# Reading a nanobody interface on the GTPase HflX

A leucine on a β-strand of the target lay in the middle of this site, flanked by the chain's N-terminus, short glycine-containing loops and charged helical residues. The target was the 50S ribosomal subunit-associated GTPase HflX from Micromonospora, possibly just one domain of it, and the binder was a nanobody. Every structure and every change in binding described here was predicted, and none was measured.

Target sequence: MLAGVDVALVGLFSAKDKEFGRKLDLLAASVEARGGHVVSRHVQRRGVSSGGVDKMATPFSRRTLLSPGKAREVADACRACGVGVAIFANPLTDHQRAVLNDMFGCLVISGEDLR

Starting nanobody: QVQLQESGGGLVQAGGSLTLSCAVSGLISSVNTVGWFRQAPGKEREFVAAIFLGFDQSYYTDSVKGRFTISRDNAKNTVFLQMNSLKPEDTAVYYCAAGSDYRVGLLVRPESWKYWGQGTQVTVSS

The predicted pose of the binder on its target:
């Protein structure tokens, strides 16, 4: 399904997540094992407020997961590189997939869809 | 070589429902995407919906969102278009198409699709 396809990886991670690079490396390996080519990686980090409450699991947007500026940045990169599939390290709702499909101009899935 | 055969077209009253089927055969491993187009008399063939077979995910033109559902039977290589709340403006010949691209801007273009069925007529009476 991914043979010969250029892939963008996308992820929203807590600023305290020290494993985000490893998570993306594993996802990239899964893509390459299926014949895909990872051509870009897009990371958004979310800080915590002073006081120590972990807010990093909360999306910036219910529609796209990402902040509006970041979502547009990734969309522009996907078009410029001719990306066929964008793969999020995060789970996505059906609504988010539909919105991101439109914005990015390509198929948008999560890492769960590769199993 | 991939072959597509549509079925399920017919005459239906406005507000009614109809399910179209597209049987996909031949070298199916070369197909990533199946879509539906339609062509009304005097108009160009227009994109309706597509399904990304390996990921069971769908894309729709705005005029059919919420009314049409594209789906597939995993075991039988058959793609369906469930059409609800039909309107006279949905009257057209409906074509099934197969291709390999995941990019949405290419899916809406008939010239981007490699294989085509012969079409099935859907007529919605007022």
């Amino acid at each position: 399904m991914l043979a010969g396809v250029d892939v963008a990886l996308v992820g929203l991670f807590s600023a305290k997540d020290k494993e985000f690079g490893r998570k993306l490396d594993l996802l990239a390996a899964s893509v390459e094992a299926r014949g895909g080519h990872v051509v870009s990686r897009h990371v958004q980090r979310r800080g915590v407020s002073s006081g120590g409450v972990d807010k990093m699991a909360t999306p910036f947007s219910r529609r796209t997961l990402l902040s509006p500026g970041k979502a547009r940045e990734v969309a522009d990169a996907c078009r410029a590189c001719g990306v066929g599939v964008a793969i999020f390290a995060n789970p996505l709702t059906d609504h988010q997939r539909a919105v991101l499909n439109d914005m990015f101009g390509c198929l948008v899935i999560s890492g769960e869809d590769l199993r | 070589q991939v072959q597509l055969q549509e079925s399920g077209g017919g005459l239906v009253q406005a507000g009614g429902s109809l399910t179209l089927s597209c049987a996909v055969s031949g070298l199916i491993s070369s197909v990533n995407t199946v879509g539906w187009f339609r062509q009304a008399p005097g108009k160009e063939r227009e994109f309706v919906a597509a399904i990304f077979l390996g990921f069971d995910q769908s894309y729709y033109t705005d005029s059919v969102k919420g009314r049409f559902t594209i789906s597939r039977d995993n075991a039988k290589n058959t793609v369906f278009l469930q059409m609800n709340s039909l309107k006279p403006e949905d009257t057209a010949v409906y074509y099934c198409a197969a291709g390999s691209d995941y990019r949405v801007g290419l899916l809406v273009r008939p010239e981007s699709w490699k294989y085509w069925g012969q079409g099935t007529q859907v007529t919605v009476s007022s």

Numbering is sequential along each chain and follows no antibody scheme. The nanobody reached that leucine, target Leu107, with both CDR2 and CDR3. A script chose the substitutions, and each candidate was compared with the parent, the best design up to that point.

## 1. Tyr102Phe

Binder Tyr102, in CDR3, hydrogen-bonded to the backbone of target Met1, lay against Val5, Gly84, Val85 and Leu107, and made a main-chain hydrogen bond with Leu107. With phenylalanine there, predicted affinity fell sharply.

No reliable complex emerged. Since only the hydroxyl had been removed, its bond to Met1 probably helped fix the ring in its hydrophobic surroundings.

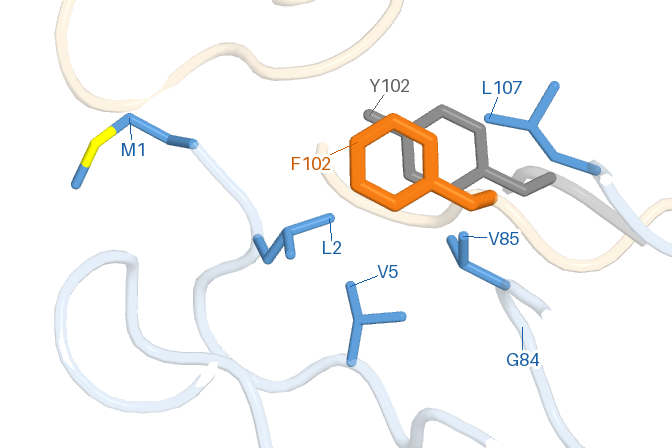
Tyr102Phe beside target Met1, Val5, Val85 and Leu107, with the old side chain gray, the new one orange and target residues blue. These views use one predicted model apiece and draw its polar contacts as dashes; the text follows the consensus of the predictions, so the two can differ.

## 2. Gln57Phe

Gln57, in the binder's CDR2, hydrogen-bonded to target Arg97 and the Val108 backbone while touching Leu107. The phenylalanine candidate was a poorer predicted binder.

The ring rested against Arg97, Leu107, Ile109 and Asp113 but could form neither hydrogen bond. Broader packing apparently did not repay the loss of an amide suited to these polar partners.

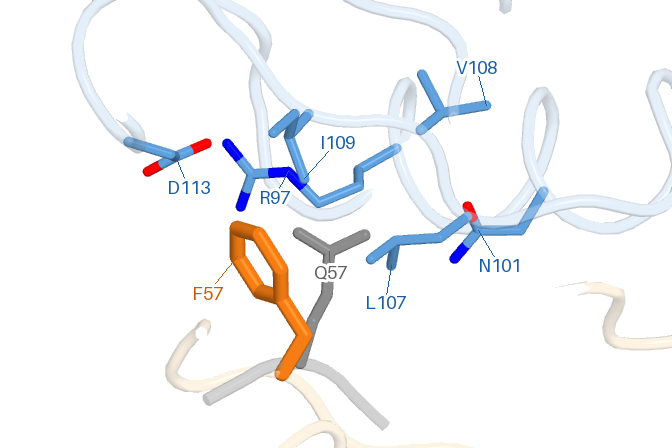
Gln57Phe with target Arg97, Leu107, Val108, Ile109 and Asp113.

## 3. Phe52Met and Tyr102Arg

Binder Phe52, in CDR2, and Tyr102 both leaned on target Leu107, the tyrosine also reaching Met1. Replacing the two rings was predicted to impair binding severely.

The candidate could not be placed with confidence. Arginine would bring charge into a valine- and leucine-lined patch, a plausible cause, though the methionine may have contributed.

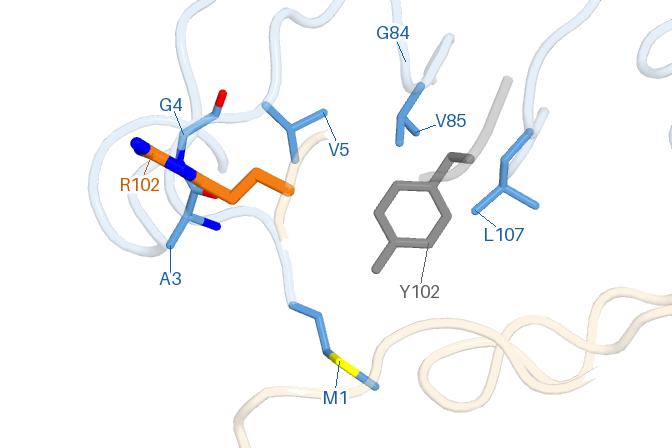
Tyr102Arg, laid onto the parent's pose, near target Met1, Val5, Val85 and Leu107.

## 4. Tyr102Val and Arg103Met

This candidate changed Tyr102 along with its CDR3 neighbour Arg103, which lay against target Gly82 and Val83. It underperformed badly in silico.

Its position on the target was uncertain. Valine is hydrophobic but lacks tyrosine's reach and hydroxyl, which could explain the result; the effect of Met103 could not be separated.

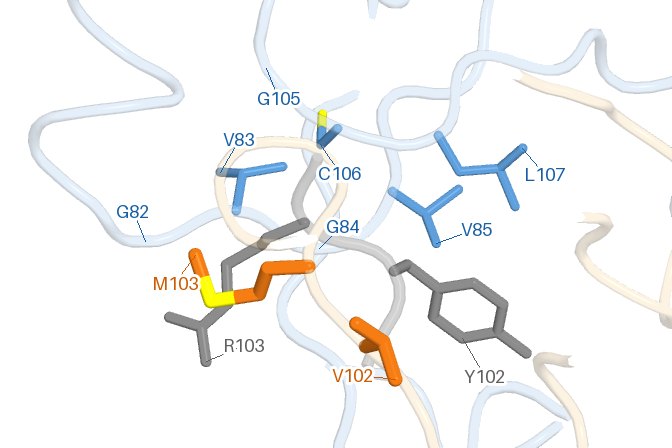
Tyr102Val and Arg103Met, laid onto the parent's pose, near target Gly82, Val83, Val85 and Leu107.

## 5. Gly54Phe and Arg103Lys

Binder Gly54, in CDR2, only grazed target Met1, while Arg103 covered Gly82 and Val83. Together the substitutions were expected to hurt.

Phe54 settled against Met1, Lys103 touched Gly82 and Gly84 but not Val83, and binder Phe55 gained contact with target Asp113. Losing Val83 may have mattered, as may replacing a flexible glycine with a ring, but the contacts did not single out either.

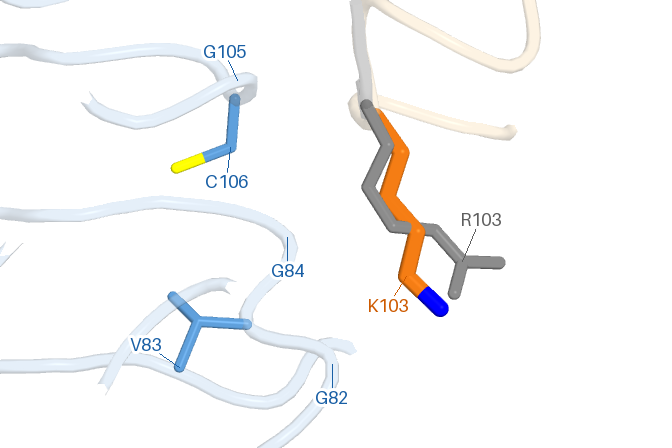
Arg103Lys beside target Gly82, Val83 and Gly84.

## 6. Arg103Lys and Gly105Leu

Lysine again replaced Arg103 over the target's Gly82–Val83 loop, now with leucine for binder Gly105, a CDR3 residue that brushed the target's own Gly105. The result was a much poorer predicted binder.

No dependable binding mode was found. Lys103 had been compatible with a defined complex in candidate 5, so branched Leu105, or the combination, may have disturbed the loop.

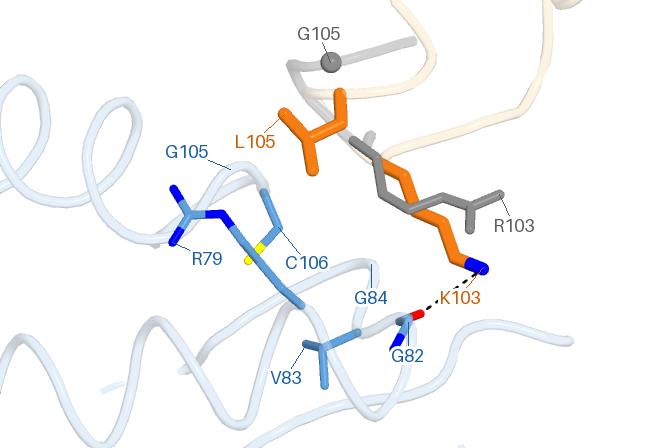
Arg103Lys and Gly105Leu near target Arg79, Gly82, Val83 and Gly105.

## 7. Gln57Phe and Arg103Asn

These substitutions removed the binder glutamine bonded to target Arg97 and Val108, and shortened the side chain lying on Gly82 and Val83. Predicted affinity dropped steeply.

Phe57 alone had still allowed a defined complex, but this pair did not. Asparagine, probably too short to replace arginine's packing, seemed to compound the loss.

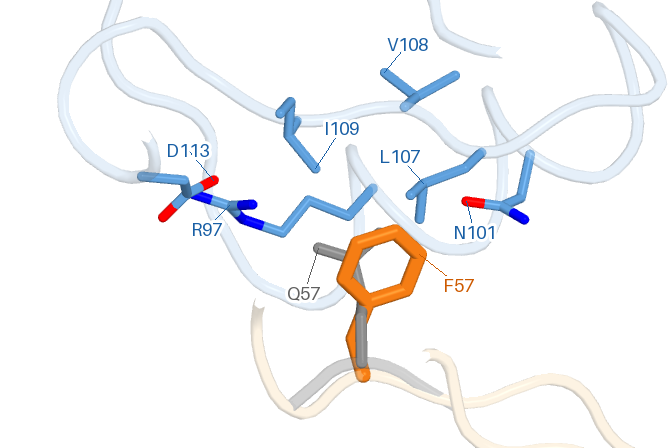
Gln57Phe, laid onto the parent's pose, near target Arg97, Leu107 and Val108.

## 8. Asn32Phe and Leu53Tyr

Binder Asn32 in CDR1 and Leu53 in CDR2 each made only glancing contact with target Met1. Making both aromatic was predicted to impair binding greatly.

There was no trustworthy complex to inspect. The rings may have crowded the target's N-terminus or reshaped the binder's loops; the original contacts offered little explanation.

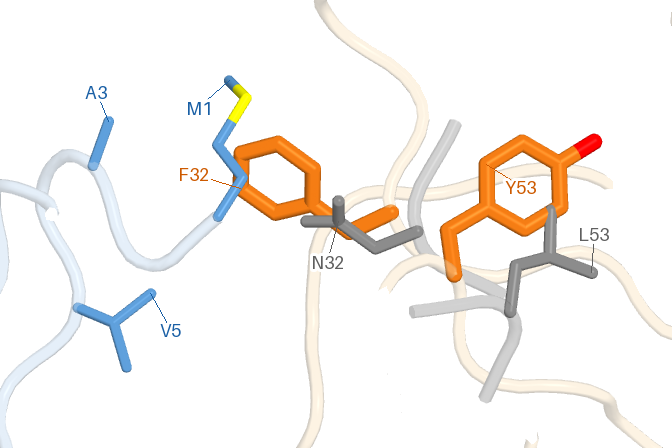
Asn32Phe and Leu53Tyr near target Met1, Ala3 and Val5.

## 9. Tyr59Trp and Gly105Lys

Binder Tyr59, in CDR2, hydrogen-bonded to target Asp102, and binder Gly105 sat at the fringe of target Gly105. The double substitution underperformed by a wide margin in silico.

Its docking was unresolved. Tryptophan is bulkier and lacks the hydroxyl that suited the aspartate, although Lys105 could also have been responsible.

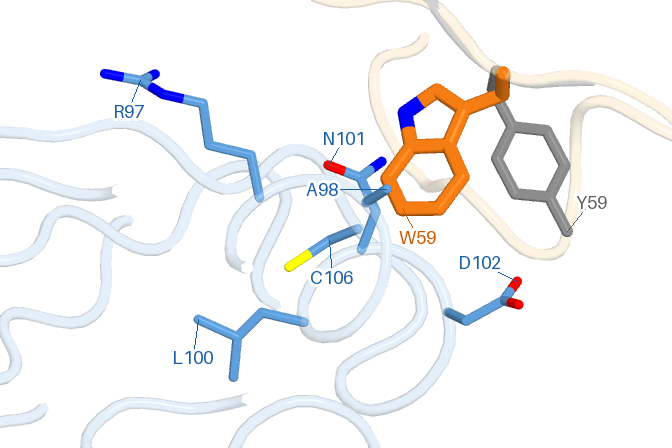
Tyr59Trp, laid onto the parent's pose, near target Arg97, Asn101 and Asp102.

## 10. Gln57Ser and Tyr102Phe

Here the binder changed both the glutamine that bridged target Arg97 and Val108 and the tyrosine bonded to Met1. This was expected to hurt considerably.

No convincing pose resulted. Tyr102Phe had done as much alone, so little could be learned about serine, except that it provided no rescue.

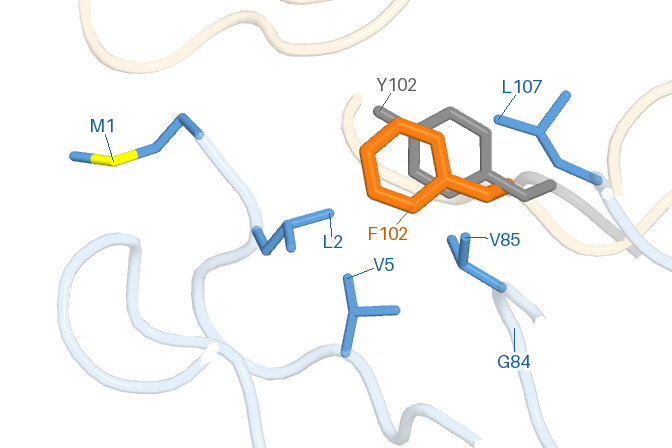
Tyr102Phe among target Met1, Leu2, Val5 and Leu107.

## 11. Gln57Tyr and Tyr102Phe

Tyrosine replaced binder Gln57 beside target Arg97 and Val108, while position 102 again gave up the hydroxyl facing Met1. This candidate was a far poorer predicted binder.

The complex was again undefined. A hydroxyl added in CDR2 apparently could not make up for the one removed from CDR3.

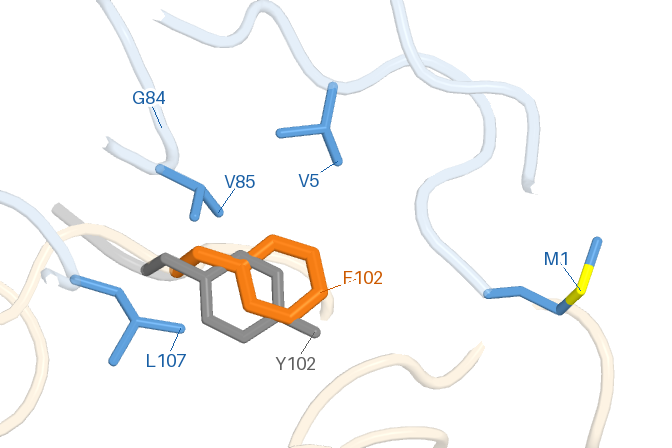
Tyr102Phe against target Met1, Gly84, Val85 and Leu107.

## 12. Gly54Lys and Gly105Arg

Two binder glycines, one skimming target Met1 and the other target Gly105, became long, basic residues. Predicted affinity rose, and this candidate became the parent.

Lys54 still hardly met Met1. Arg105 lay against target Arg79 and Gly105 and formed a main-chain hydrogen bond with the latter. The contacts favored Arg105 as the explanation, though neither substitution was tested alone. Since Arg79 is also positive, packing and backbone positioning were likelier causes than charge attraction there.

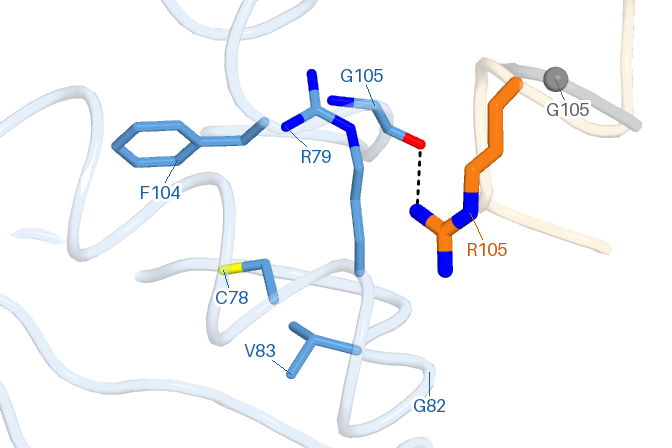
Gly105Arg beside target Arg79, Gly82 and Gly105.

## 13. Phe52Tyr

Binder Phe52 rested on target Leu107. Adding a hydroxyl to its ring was predicted to improve binding, and the substitution was carried forward.

Tyr52 kept that contact, while binder Phe55, Gln57 and Arg103 gained packing with target Asp113, Arg97 and Gly82, respectively. Binder Asp62 moved away from the like-charged target Asp102, but the salt bridge from binder Lys65 to that aspartate was lost, as was Tyr102's main-chain bond with Leu107. These mixed changes suggested a small repositioning without clearly explaining the gain.

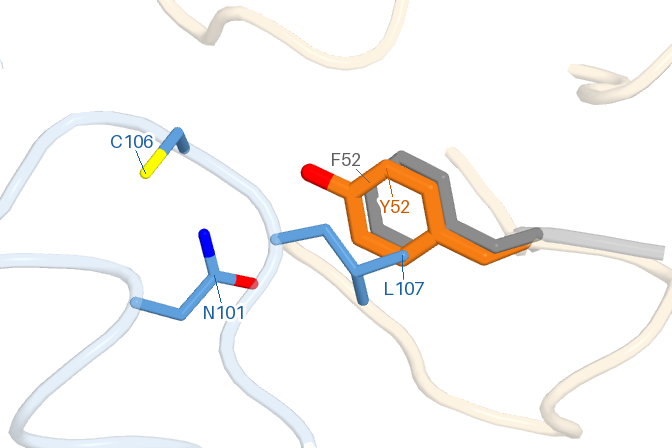
Phe52Tyr near target Asn101, Cys106 and Leu107.

## 14. Tyr52Phe and Val104Thr

Binder position 52, on target Leu107, reverted to phenylalanine, and threonine replaced CDR3 Val104, which had originally touched target Gly105 and Cys106 and made a main-chain bond to Gly105. The candidate outperformed the parent in silico and took its place.

Thr104 kept the main-chain bond and Cys106 packing, adding hydrogen bonds to the backbone of Asn101, Gly105 and Cys106. Phe52 stayed on Leu107, binder Tyr59 gained contact with Asn101, and Arg103 left Gly82. The Lys65 salt bridge returned, along with Asp62's approach to target Asp102.

Only Thr104 distinguished this design from candidate 12, which it had also overtaken. Threonine probably suited the site by keeping valine's shape while offering a hydroxyl to exposed backbone.

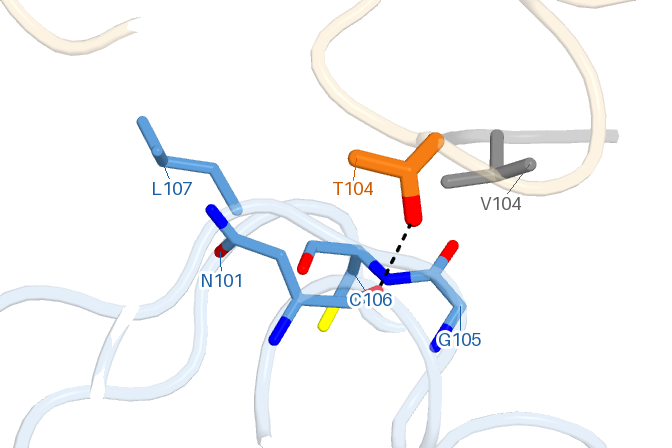
Val104Thr with target Asn101, Gly105, Cys106 and Leu107.

## 15. Phe55Pro

In the parent, Phe55 of CDR2 spread across target Leu2, Leu107 and Ile109. Proline in its place was expected to hurt substantially.

Pro55 touched Ile109 and Asp113 but neither leucine, and binder Lys65 and Asp62 both drew away from target Asp102, breaking the salt bridge. Lost hydrophobic cover was the likely cause, perhaps aggravated by proline's constraint on the loop.

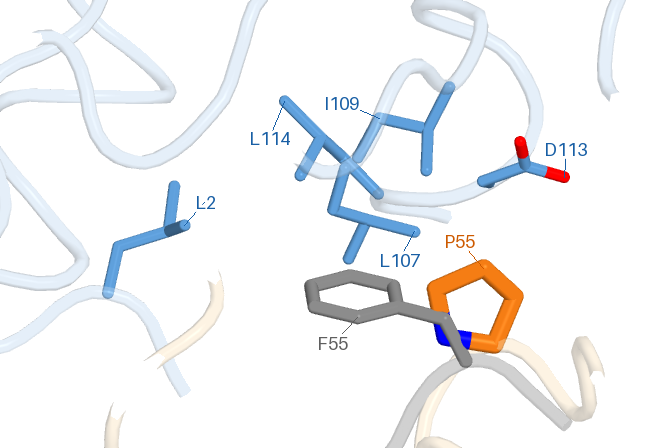
Phe55Pro near target Leu2, Leu107, Ile109 and Asp113.

## 16. Phe52Tyr and Arg103Tyr

Tyrosines replaced binder Phe52, on target Leu107, and Arg103, which now touched only Val83. Predicted affinity fell markedly.

No credible complex was obtained. Tyr52 had been favorable earlier, so suspicion fell on a rigid ring at 103, although Tyr52 had never been tested alone alongside Thr104.

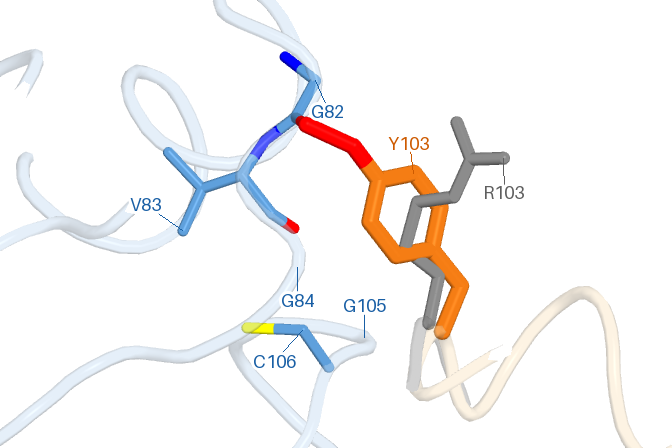
Arg103Tyr beside target Gly82, Val83 and Gly84.

## The resulting design and the target's preferences

Candidate 14 was the best overall, carrying Gly54Lys, Val104Thr and Gly105Arg. It was a far better predicted binder than the starting nanobody, with a confidently modelled interface. In that model Lys54 packed against target Met1, and Arg105 retained its contacts with target Gly105 but not Arg79.

Final nanobody: QVQLQESGGGLVQAGGSLTLSCAVSGLISSVNTVGWFRQAPGKEREFVAAIFLKFDQSYYTDSVKGRFTISRDNAKNTVFLQMNSLKPEDTAVYYCAAGSDYRTRLLVRPESWKYWGQGTQVTVSS

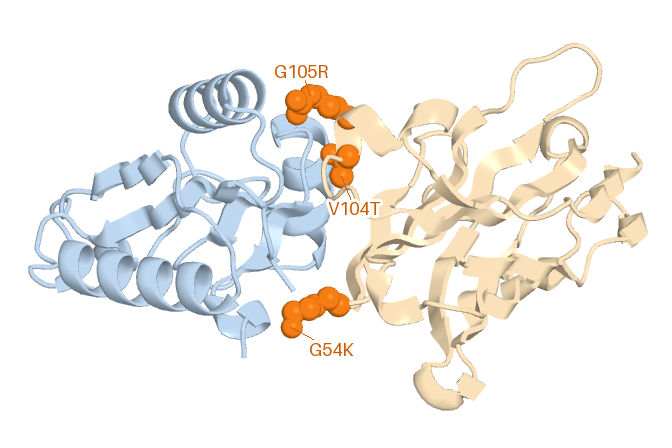
The whole final complex, with the target pale blue, the binder pale orange and side chains that differ from the start as orange spheres.

The predictions favored aromatic cover around target Leu107, with hydrogen bonds securing its edges. On the binder, that meant tyrosine at 102 to reach the Met1 backbone, phenylalanine at 55 over Leu2, Leu107 and Ile109, and phenylalanine or tyrosine at 52. The polar flank suited Gln57 facing target Arg97, with Tyr59 and Lys65 facing Asp102, although those last two were never varied alone.

Along the target's Gly105–Cys106 loop, the models preferred a small hydroxyl-bearing residue at binder 104 and, as a pair with Lys54, arginine at 105. Arg103 appeared worth keeping, since every candidate that replaced it was predicted to bind less well, though each carried another substitution. The predictions argued against removing Tyr102's hydroxyl, trading Gln57's hydrogen bonds for bulk, putting proline at 55, or adding rings together at 32 and 53 beside the target's N-terminus.